# Mutating an antibody against a KTSC domain-containing protein

Our target was a KTSC domain-containing protein from Bacteroidota, or possibly one domain of it. The site combined loops, strands and helices.

Target sequence: MIKHLHIIFFLFLAACNSGGSNPENADRISCGHIPENFSSYHEAISVIEKSDFKYSDDVNTTRSSWIRGARFYSCSGNEGYFIIETDNGIYIHKNMPVHVWNAFKTADSFGRFYNAYIKNNYQLLLN

Starting antibody Fv: VH: QVQLVESGPGLVQPSQSLSITCTVSGFSLDDLNLHWVRQSPGKGLEWLGVIIDEDVTDYNAAFISRLSITKDNSKSQVFFKMNSLQPNDTAVYYCDRFRRKDDPTRYWGQGTLVTVSA VL: DVLMTQSPLSLPVSLGDQASISCRSSQTLDYEILMEYIEWYLQKPGQSPKLLIYKGSKRYYGVPDRFSGSGSGTDFTLKISRVEAEDLGVYYCFQIWFGTNTFGGGTKLEIK

The predicted pose of the binder on its target:
Amino acid sequence: MIKHLHIIFFLFLAACNSGGSNPENADRISCGHIPENFSSYHEAISVIEKSDFKYSDDVNTTRSSWIRGARFYSCSGNEGYFIIETDNGIYIHKNMPVHVWNAFKTADSFGRFYNAYIKNNYQLLLN
Amino acid sequence: QVQLVESGPGLVQPSQSLSITCTVSGFSLDDLNLHWVRQSPGKGLEWLGVIIDEDVTDYNAAFISRLSITKDNSKSQVFFKMNSLQPNDTAVYYCDRFRRKDDPTRYWGQGTLVTVSA
Amino acid sequence: DVLMTQSPLSLPVSLGDQASISCRSSQTLDYEILMEYIEWYLQKPGQSPKLLIYKGSKRYYGVPDRFSGSGSGTDFTLKISRVEAEDLGVYYCFQIWFGTNTFGGGTKLEIK
């Protein structure tokens, strides 16, 4: 199920400098145009959270005392970005396999699973 | 009622290790989100690290090489250990139960002064 | 490394004044994300710090509505609409981000 599909803006031909009220000013990015590289983690999270992915998923984190949310975004359906929000920060990983995401969703402890299998893997390297 | 009490050595010699115990009551260590913060003269507050109910730890990068946070659920205690102390590590050290994700709760210990002799 | 640069270092006021304390993050980032991880604390002499504001703008339990938090870009502000004697002390901002959890240097709110 694809979810972030609804905010739109746009760009430009000779007229756009004057009236740019237009939906064409959308800052949304689709699969195929997502940047390969980022200069900071904050940039990466901002871009990824605003992008239209073919596959997106999240997990209910009610049973965790400190995890605020966890989300998975993929263009291929085989690997993708993993974003975990906690009381102690927000973290992004790249090229995480979908089977790791599926195992994370069903783990007895999200925190222990993250620490054991995700934290030191699937690193998003900055330029 | 939630309480946190730090117990530390007071005085430490240079190059020695610091051990502080935070004794907690009024909540389960299974619902733990406990931070360590210090306040040094003239420098203000510094966040040092956290331990969470799943034995997950996270440390300030400046301290990660010499800092360890652990717990003992049966004693309701969290342990702070920092190696290789120097005089600029003189500070009041706090344990602090940080808030939960949905409704922040906040309980500080009273702090314990640690002095590293010159 | 994330730095939180807090200003002013000292803010002398008369009771009843408005007060404004600023904190600037060295991160050049999306404001919407940063705001979720900004906190403000007050420390009175001989006391532990007390949480005032979390998620950039939400008041903690028992914090009077004369306190408000806001921000734009990389700049975050704590405002006190009418300073009372109980508001005096040292204010700290705090940013939680990617293992670089950092307090600002502090702002002493004091009587002129």

Numbering runs sequentially along each chain. Every structure and every effect on binding was a computational prediction, not a measurement.

## Heavy-chain Asp31→Lys + light-chain Tyr37→Thr

We began without a reliable pose, so neither residue had assignable contacts. Predicted affinity declined from the start. The mutant could not be placed either, leaving no structural explanation.

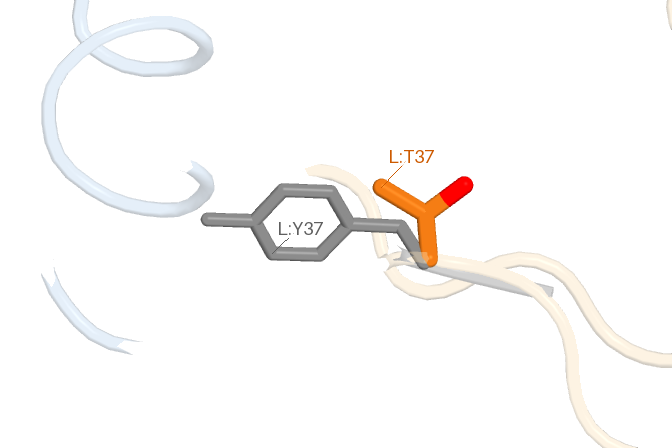
Light-chain Tyr37→Thr, with the old binder overlaid on the new pose: old side chain gray, new orange, and target residues blue, though none is near enough here. Here and below, any dashes link polar atoms that lie close in one sampled model; only those that persist from model to model count as bonds in the text.

## Heavy-chain Glu54→Asp

Glu54 likewise had no assignable contacts. With aspartate, modelled target engagement improved, and this became the best design so far. A pose emerged with Asp54 against target Arg112; perhaps the shorter acid fitted better beside that basic residue.

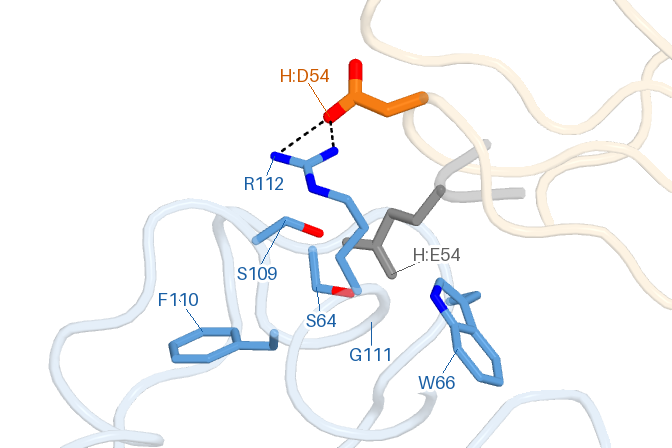
Heavy-chain Glu54→Asp with target Trp66, Ser109 and Arg112.

## Heavy-chain Val56→His + Asp102→Leu

Val56 rested on target Trp66 and Gly111, while Asp102 grazed target His4. The predicted binding outlook was negative. In a shifted pose, His56 kept Trp66, lost Gly111 and hydrogen-bonded to target Asn115; Leu102 found no lasting partner. Histidine may have been too bulky, but neither mutation was tested alone.

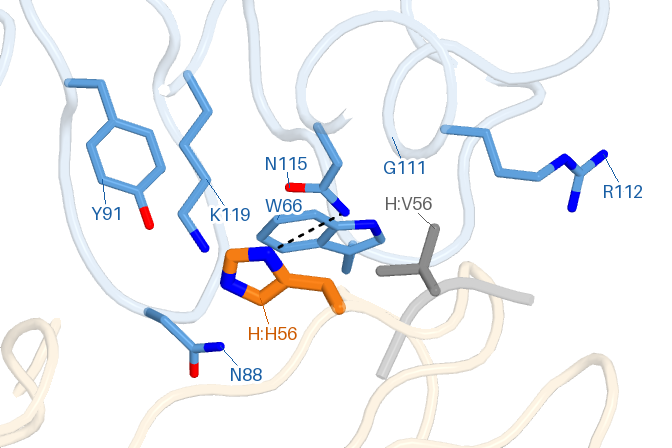
Heavy-chain Val56→His with target Trp66, Gly111 and Asn115.

## Light-chain Gly99→Pro

Gly99, in CDR-L3, had no consistent target contact. Proline was predicted to destabilize the complex. It made no lasting contact either, but the pose moved, so its rigid ring may have reshaped the loop.

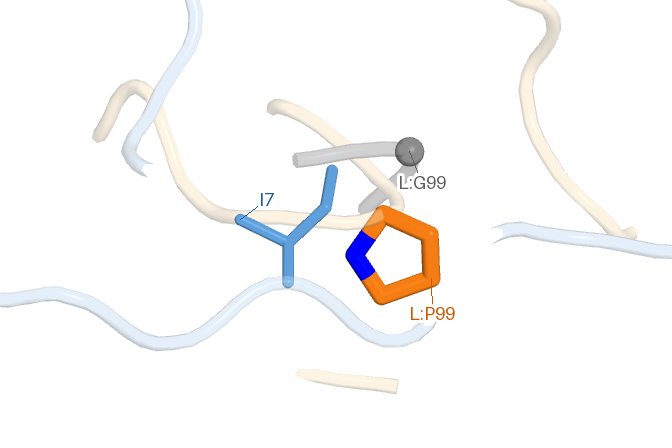
Light-chain Gly99→Pro with target Ile7, the old binder overlaid on the new pose.

## Light-chain Ile96→His

In the same loop, Ile96 lay against target Asn88. Predicted affinity fell sharply with histidine. No reliable pose remained, suggesting that a polar ring could not replace the aliphatic packing.

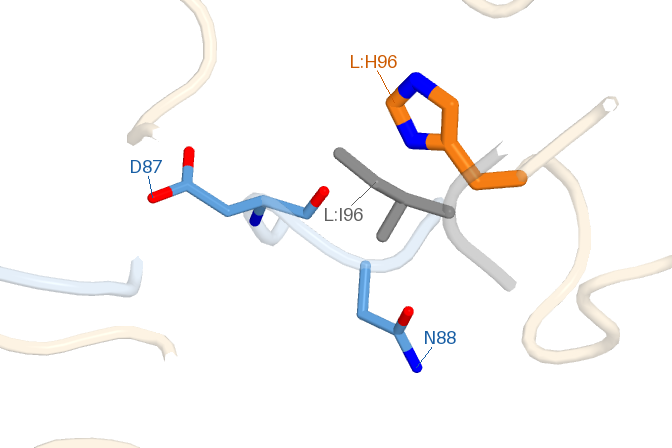
Light-chain Ile96→His with target Asp87 and Asn88.

## Heavy-chain Ile52→Phe + light-chain Met35→Lys

Ile52, in CDR-H2, touched target Trp66; Met35 had no regular partner. Modelled engagement improved, and both mutations were carried forward.

Phe52 stayed on Trp66, while Lys35 remained unengaged. As the pose shifted, heavy-chain Asp54 settled against Trp66 and light-chain Asn101 hydrogen-bonded to target Asn88. Light-chain Lys55 moved away from the similarly charged target Arg68, although light-chain Tyr37 lost contacts. Aromatic packing plausibly helped, but the mutations cannot be credited separately.

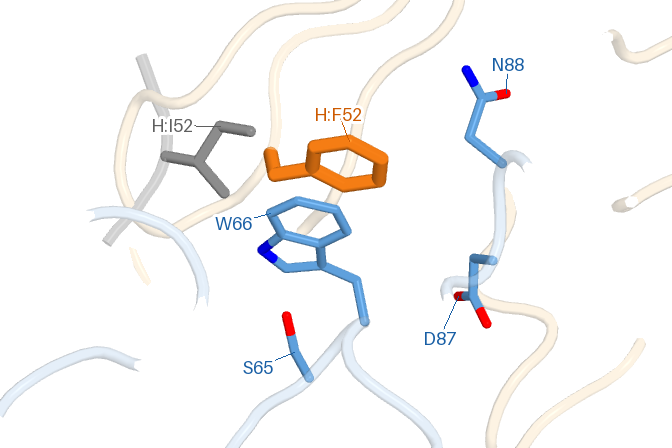
Heavy-chain Ile52→Phe with target Ser65, Trp66 and Asn88.

## Heavy-chain Asn33→Asp

Asn33, in CDR-H1, hydrogen-bonded to target Ser65. The computed binding outlook for aspartate was strongly negative. The pose became uncertain, possibly because aspartate removed a hydrogen-bond donor and put negative charge near target Asp87.

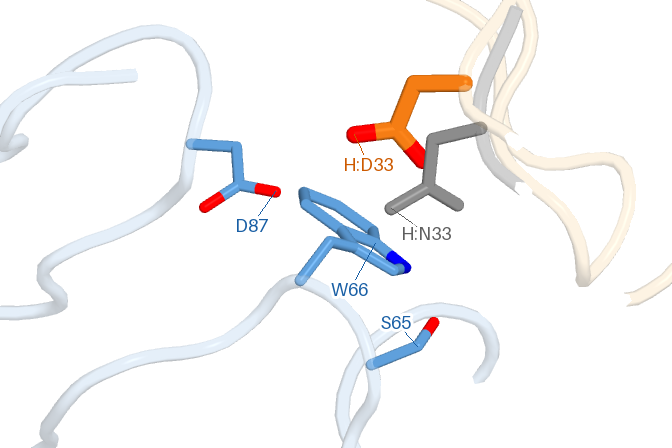
Heavy-chain Asn33→Asp with target Ser65, Trp66 and Asp87.

## Heavy-chain Asp54→Leu

By now, Asp54 lay against target Trp66 and hydrogen-bonded to it and to target Ser109. Leucine was predicted to destabilize the complex severely. The antibody could no longer be placed reliably, probably because leucine's side chain cannot make those bonds.

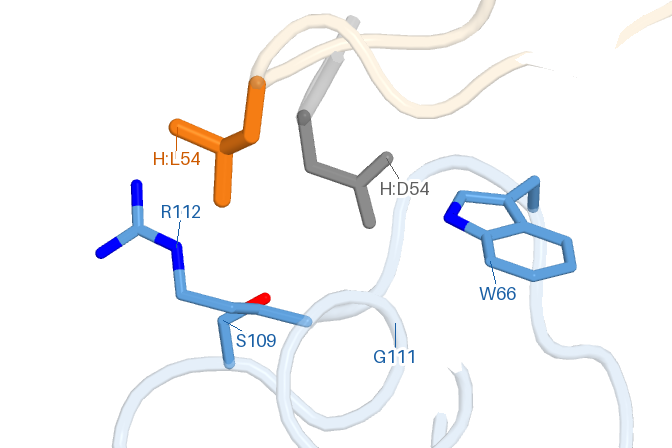
Heavy-chain Asp54→Leu with target Trp66, Ser109 and Arg112.

## Heavy-chain Lys101→Leu

From CDR-H3, Lys101 hydrogen-bonded to the target backbone at Thr61, Ser64 and Ile67, and touched target Ser65 and Arg68. Predicted affinity dropped steeply with leucine. The pose shifted, and of those contacts only Arg68 remained. Lysine's amino group had presumably anchored the target loop through its carbonyls.

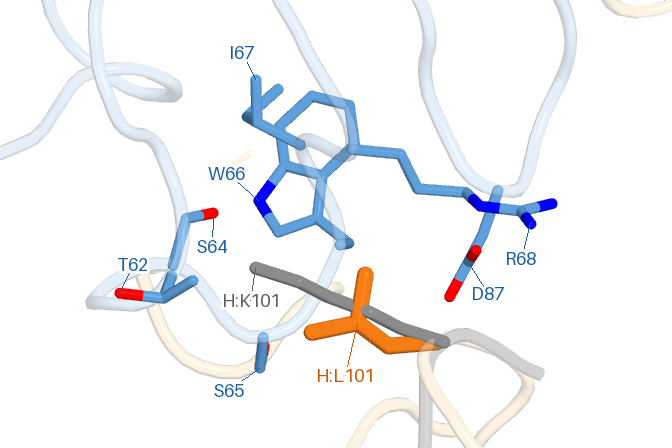
Heavy-chain Lys101→Leu with target Ser64, Ile67 and Arg68.

## Heavy-chain Arg100→Lys

Next door, Arg100 only brushed target Arg68 and Asp87. Lysine reduced modelled engagement. It settled against target Ser65, while heavy-chain Arg99 came close to Arg68, so repulsion involving a neighbour may have been the cost.

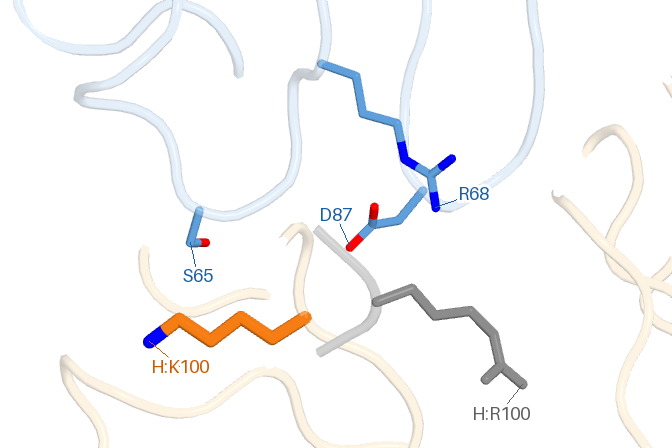
Heavy-chain Arg100→Lys with target Ser65, Arg68 and Asp87.

## Heavy-chain Phe52→Leu

Recall that Phe52 leaned on target Trp66. With leucine, the predicted binding outlook was strongly negative. No dependable pose survived, suggesting that hydrophobicity alone could not substitute for the ring's size and shape.

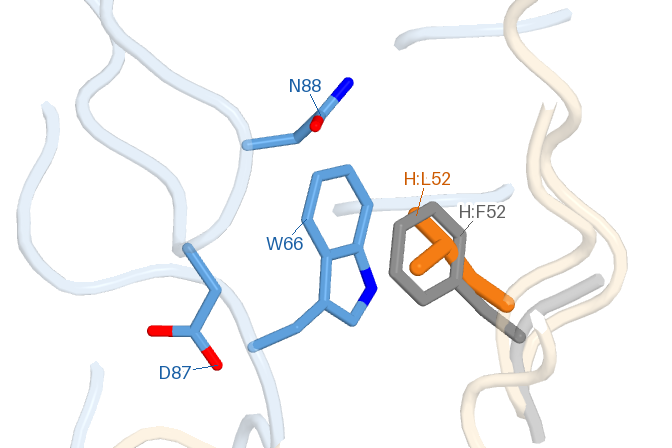
Heavy-chain Phe52→Leu with target Trp66, Asp87 and Asn88.

## Heavy-chain Asp53→Gly

Asp53 hydrogen-bonded to target Ser65. Glycine left the complex's predicted stability about unchanged and was not kept. In a shifted pose, its backbone bonded to Ser65, and heavy-chain Asn33 switched from Ser65 to target Asp87. The rearrangement apparently compensated for the missing side chain.

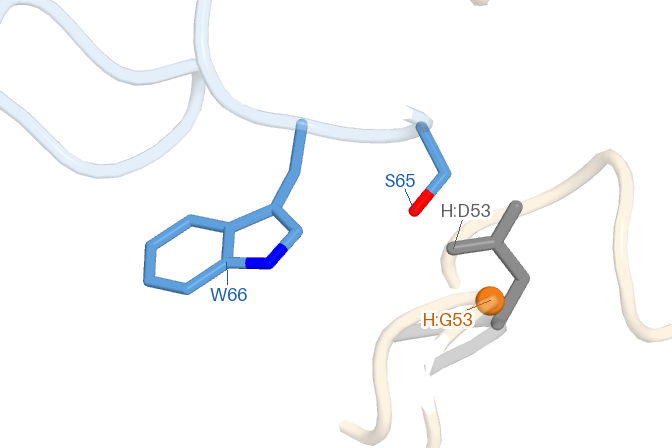
Heavy-chain Asp53→Gly with target Ser65 and Trp66.

## Light-chain Ile33→Arg + Gly99→Gln

Ile33, in CDR-L1, had no persistent contact; Gly99 skimmed target Asn88, Gly89 and Tyr91. Predicted affinity improved over the best design so far, and both mutations stayed.

Arg33 formed salt bridges with target Glu49 and Glu85 and touched target Ile90, whereas Gln99 made only glancing contacts. Charge pairing seemed the likelier explanation, though no mutant isolated it.

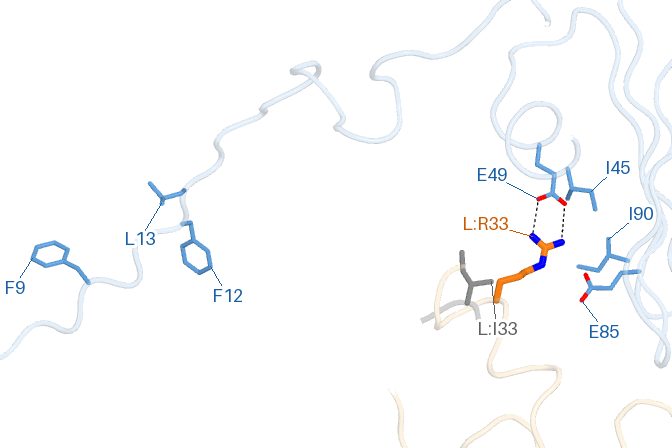
Light-chain Ile33→Arg with target Glu49, Glu85 and Ile90.

## Heavy-chain Asp58→Arg + light-chain Leu29→Val

Asp58 hydrogen-bonded to target Asn88, and Leu29 rested on target His42. Modelled engagement was greatly reduced. Val29 still reached His42, but Arg58 merely touched Asn88 and brought positive charge near target Lys119. The lost bond and repulsion were plausible causes, although valine may have contributed.

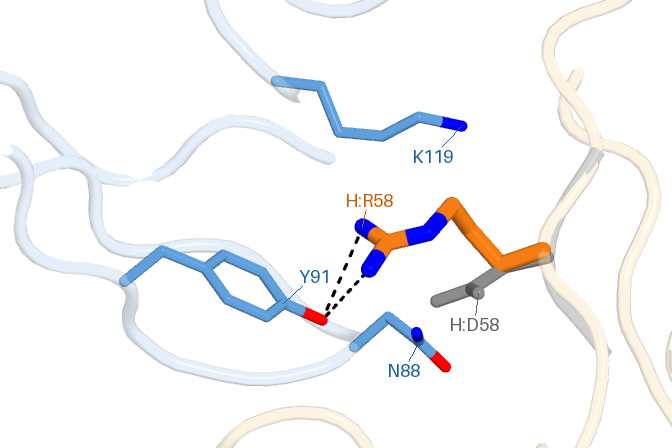
Heavy-chain Asp58→Arg with target Asn88, Tyr91 and Lys119.

## Heavy-chain Phe52→Val + Asp54→Arg

Both old residues touched target Trp66, and Asp54 hydrogen-bonded to it and to target Ser109. The computed binding outlook was strongly negative. Val52 kept contact with Trp66, but Arg54 lost the hydrogen bonds and sat against the positive target Arg112. A new salt bridge from heavy-chain Asp53 to Arg112 apparently could not compensate. Either mutation could have done the damage.

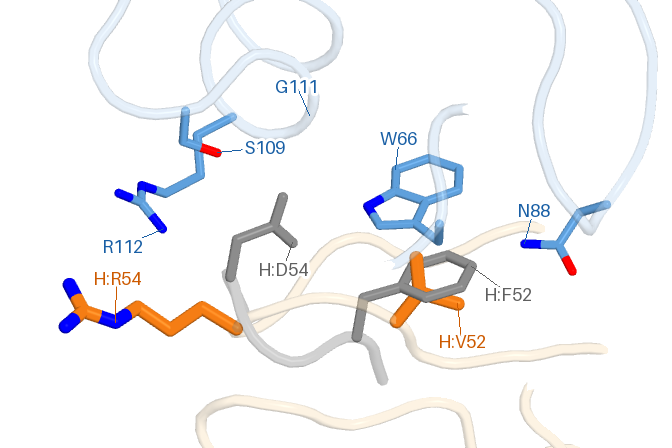
Heavy-chain Phe52→Val + Asp54→Arg with target Trp66, Ser109 and Arg112.

## Light-chain Phe98→Arg

Phe98, in CDR-L3, lay against target Ile90 and Tyr91 and shared a backbone hydrogen bond with target Asn88. Arginine was predicted to stabilize the complex and was kept.

Arg98 preserved the Asn88 bond and Tyr91 packing, reached target Tyr41, and hydrogen-bonded to Ile90's backbone. Elsewhere, heavy-chain Thr57 and Asp58 gained hydrogen bonds to target Lys119 and Tyr91, respectively. Arginine probably suited this spot by combining a long packing surface with a polar tip.

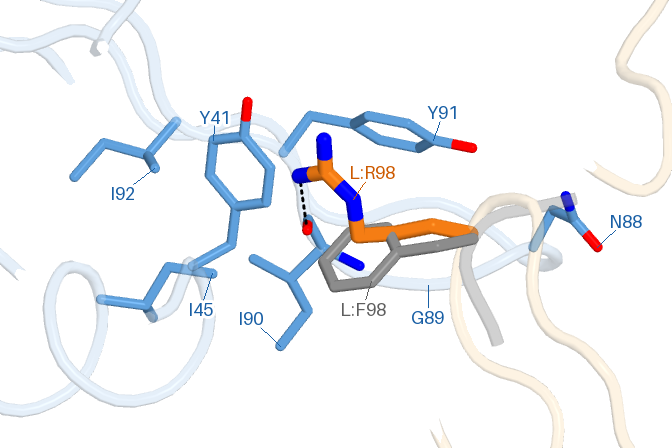
Light-chain Phe98→Arg with target Tyr41, Asn88, Ile90 and Tyr91.

## The resulting design and what the target favored

That mutant was the overall best, with predicted binding far better than the start. It carried heavy-chain Ile52→Phe + Glu54→Asp and light-chain Ile33→Arg + Met35→Lys + Phe98→Arg + Gly99→Gln.

Final sequences: VH: QVQLVESGPGLVQPSQSLSITCTVSGFSLDDLNLHWVRQSPGKGLEWLGVIFDDDVTDYNAAFISRLSITKDNSKSQVFFKMNSLQPNDTAVYYCDRFRRKDDPTRYWGQGTLVTVSA VL: DVLMTQSPLSLPVSLGDQASISCRSSQTLDYERLKEYIEWYLQKPGQSPKLLIYKGSKRYYGVPDRFSGSGSGTDFTLKISRVEAEDLGVYYCFQIWRQTNTFGGGTKLEIK

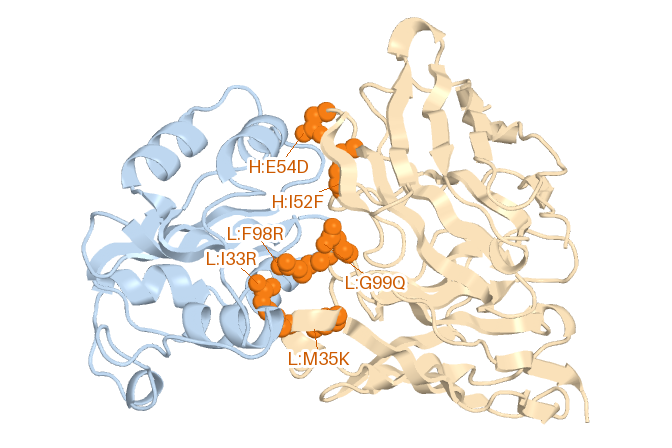
The whole final complex, target pale blue and binder pale orange, with side chains that differ from the start as orange spheres.

So what did this target want? On the heavy chain, the predictions favored aromatic Phe52 and short, acidic Asp54 around target Trp66, neutral Asn33 at target Ser65, and Lys101 donating hydrogen bonds to that loop's backbone. With evidence only from paired mutations, they also favored compact Val56 on Trp66 and Asp58 beside target Asn88.

On the light chain, they favored aliphatic Ile96 against target Asn88, Arg98 along target Ile90 and Tyr91, and probably a positive Arg33 facing target Glu49 and Glu85.

The predictions argued against leucine at heavy-chain 52, 54 or 101, against histidine at light-chain 96 or proline at light-chain 99, and probably against positive charge beside target Arg112 or Lys119. Even conservative-looking changes deserved caution: heavy-chain Asn33→Asp and Arg100→Lys both weakened predicted binding.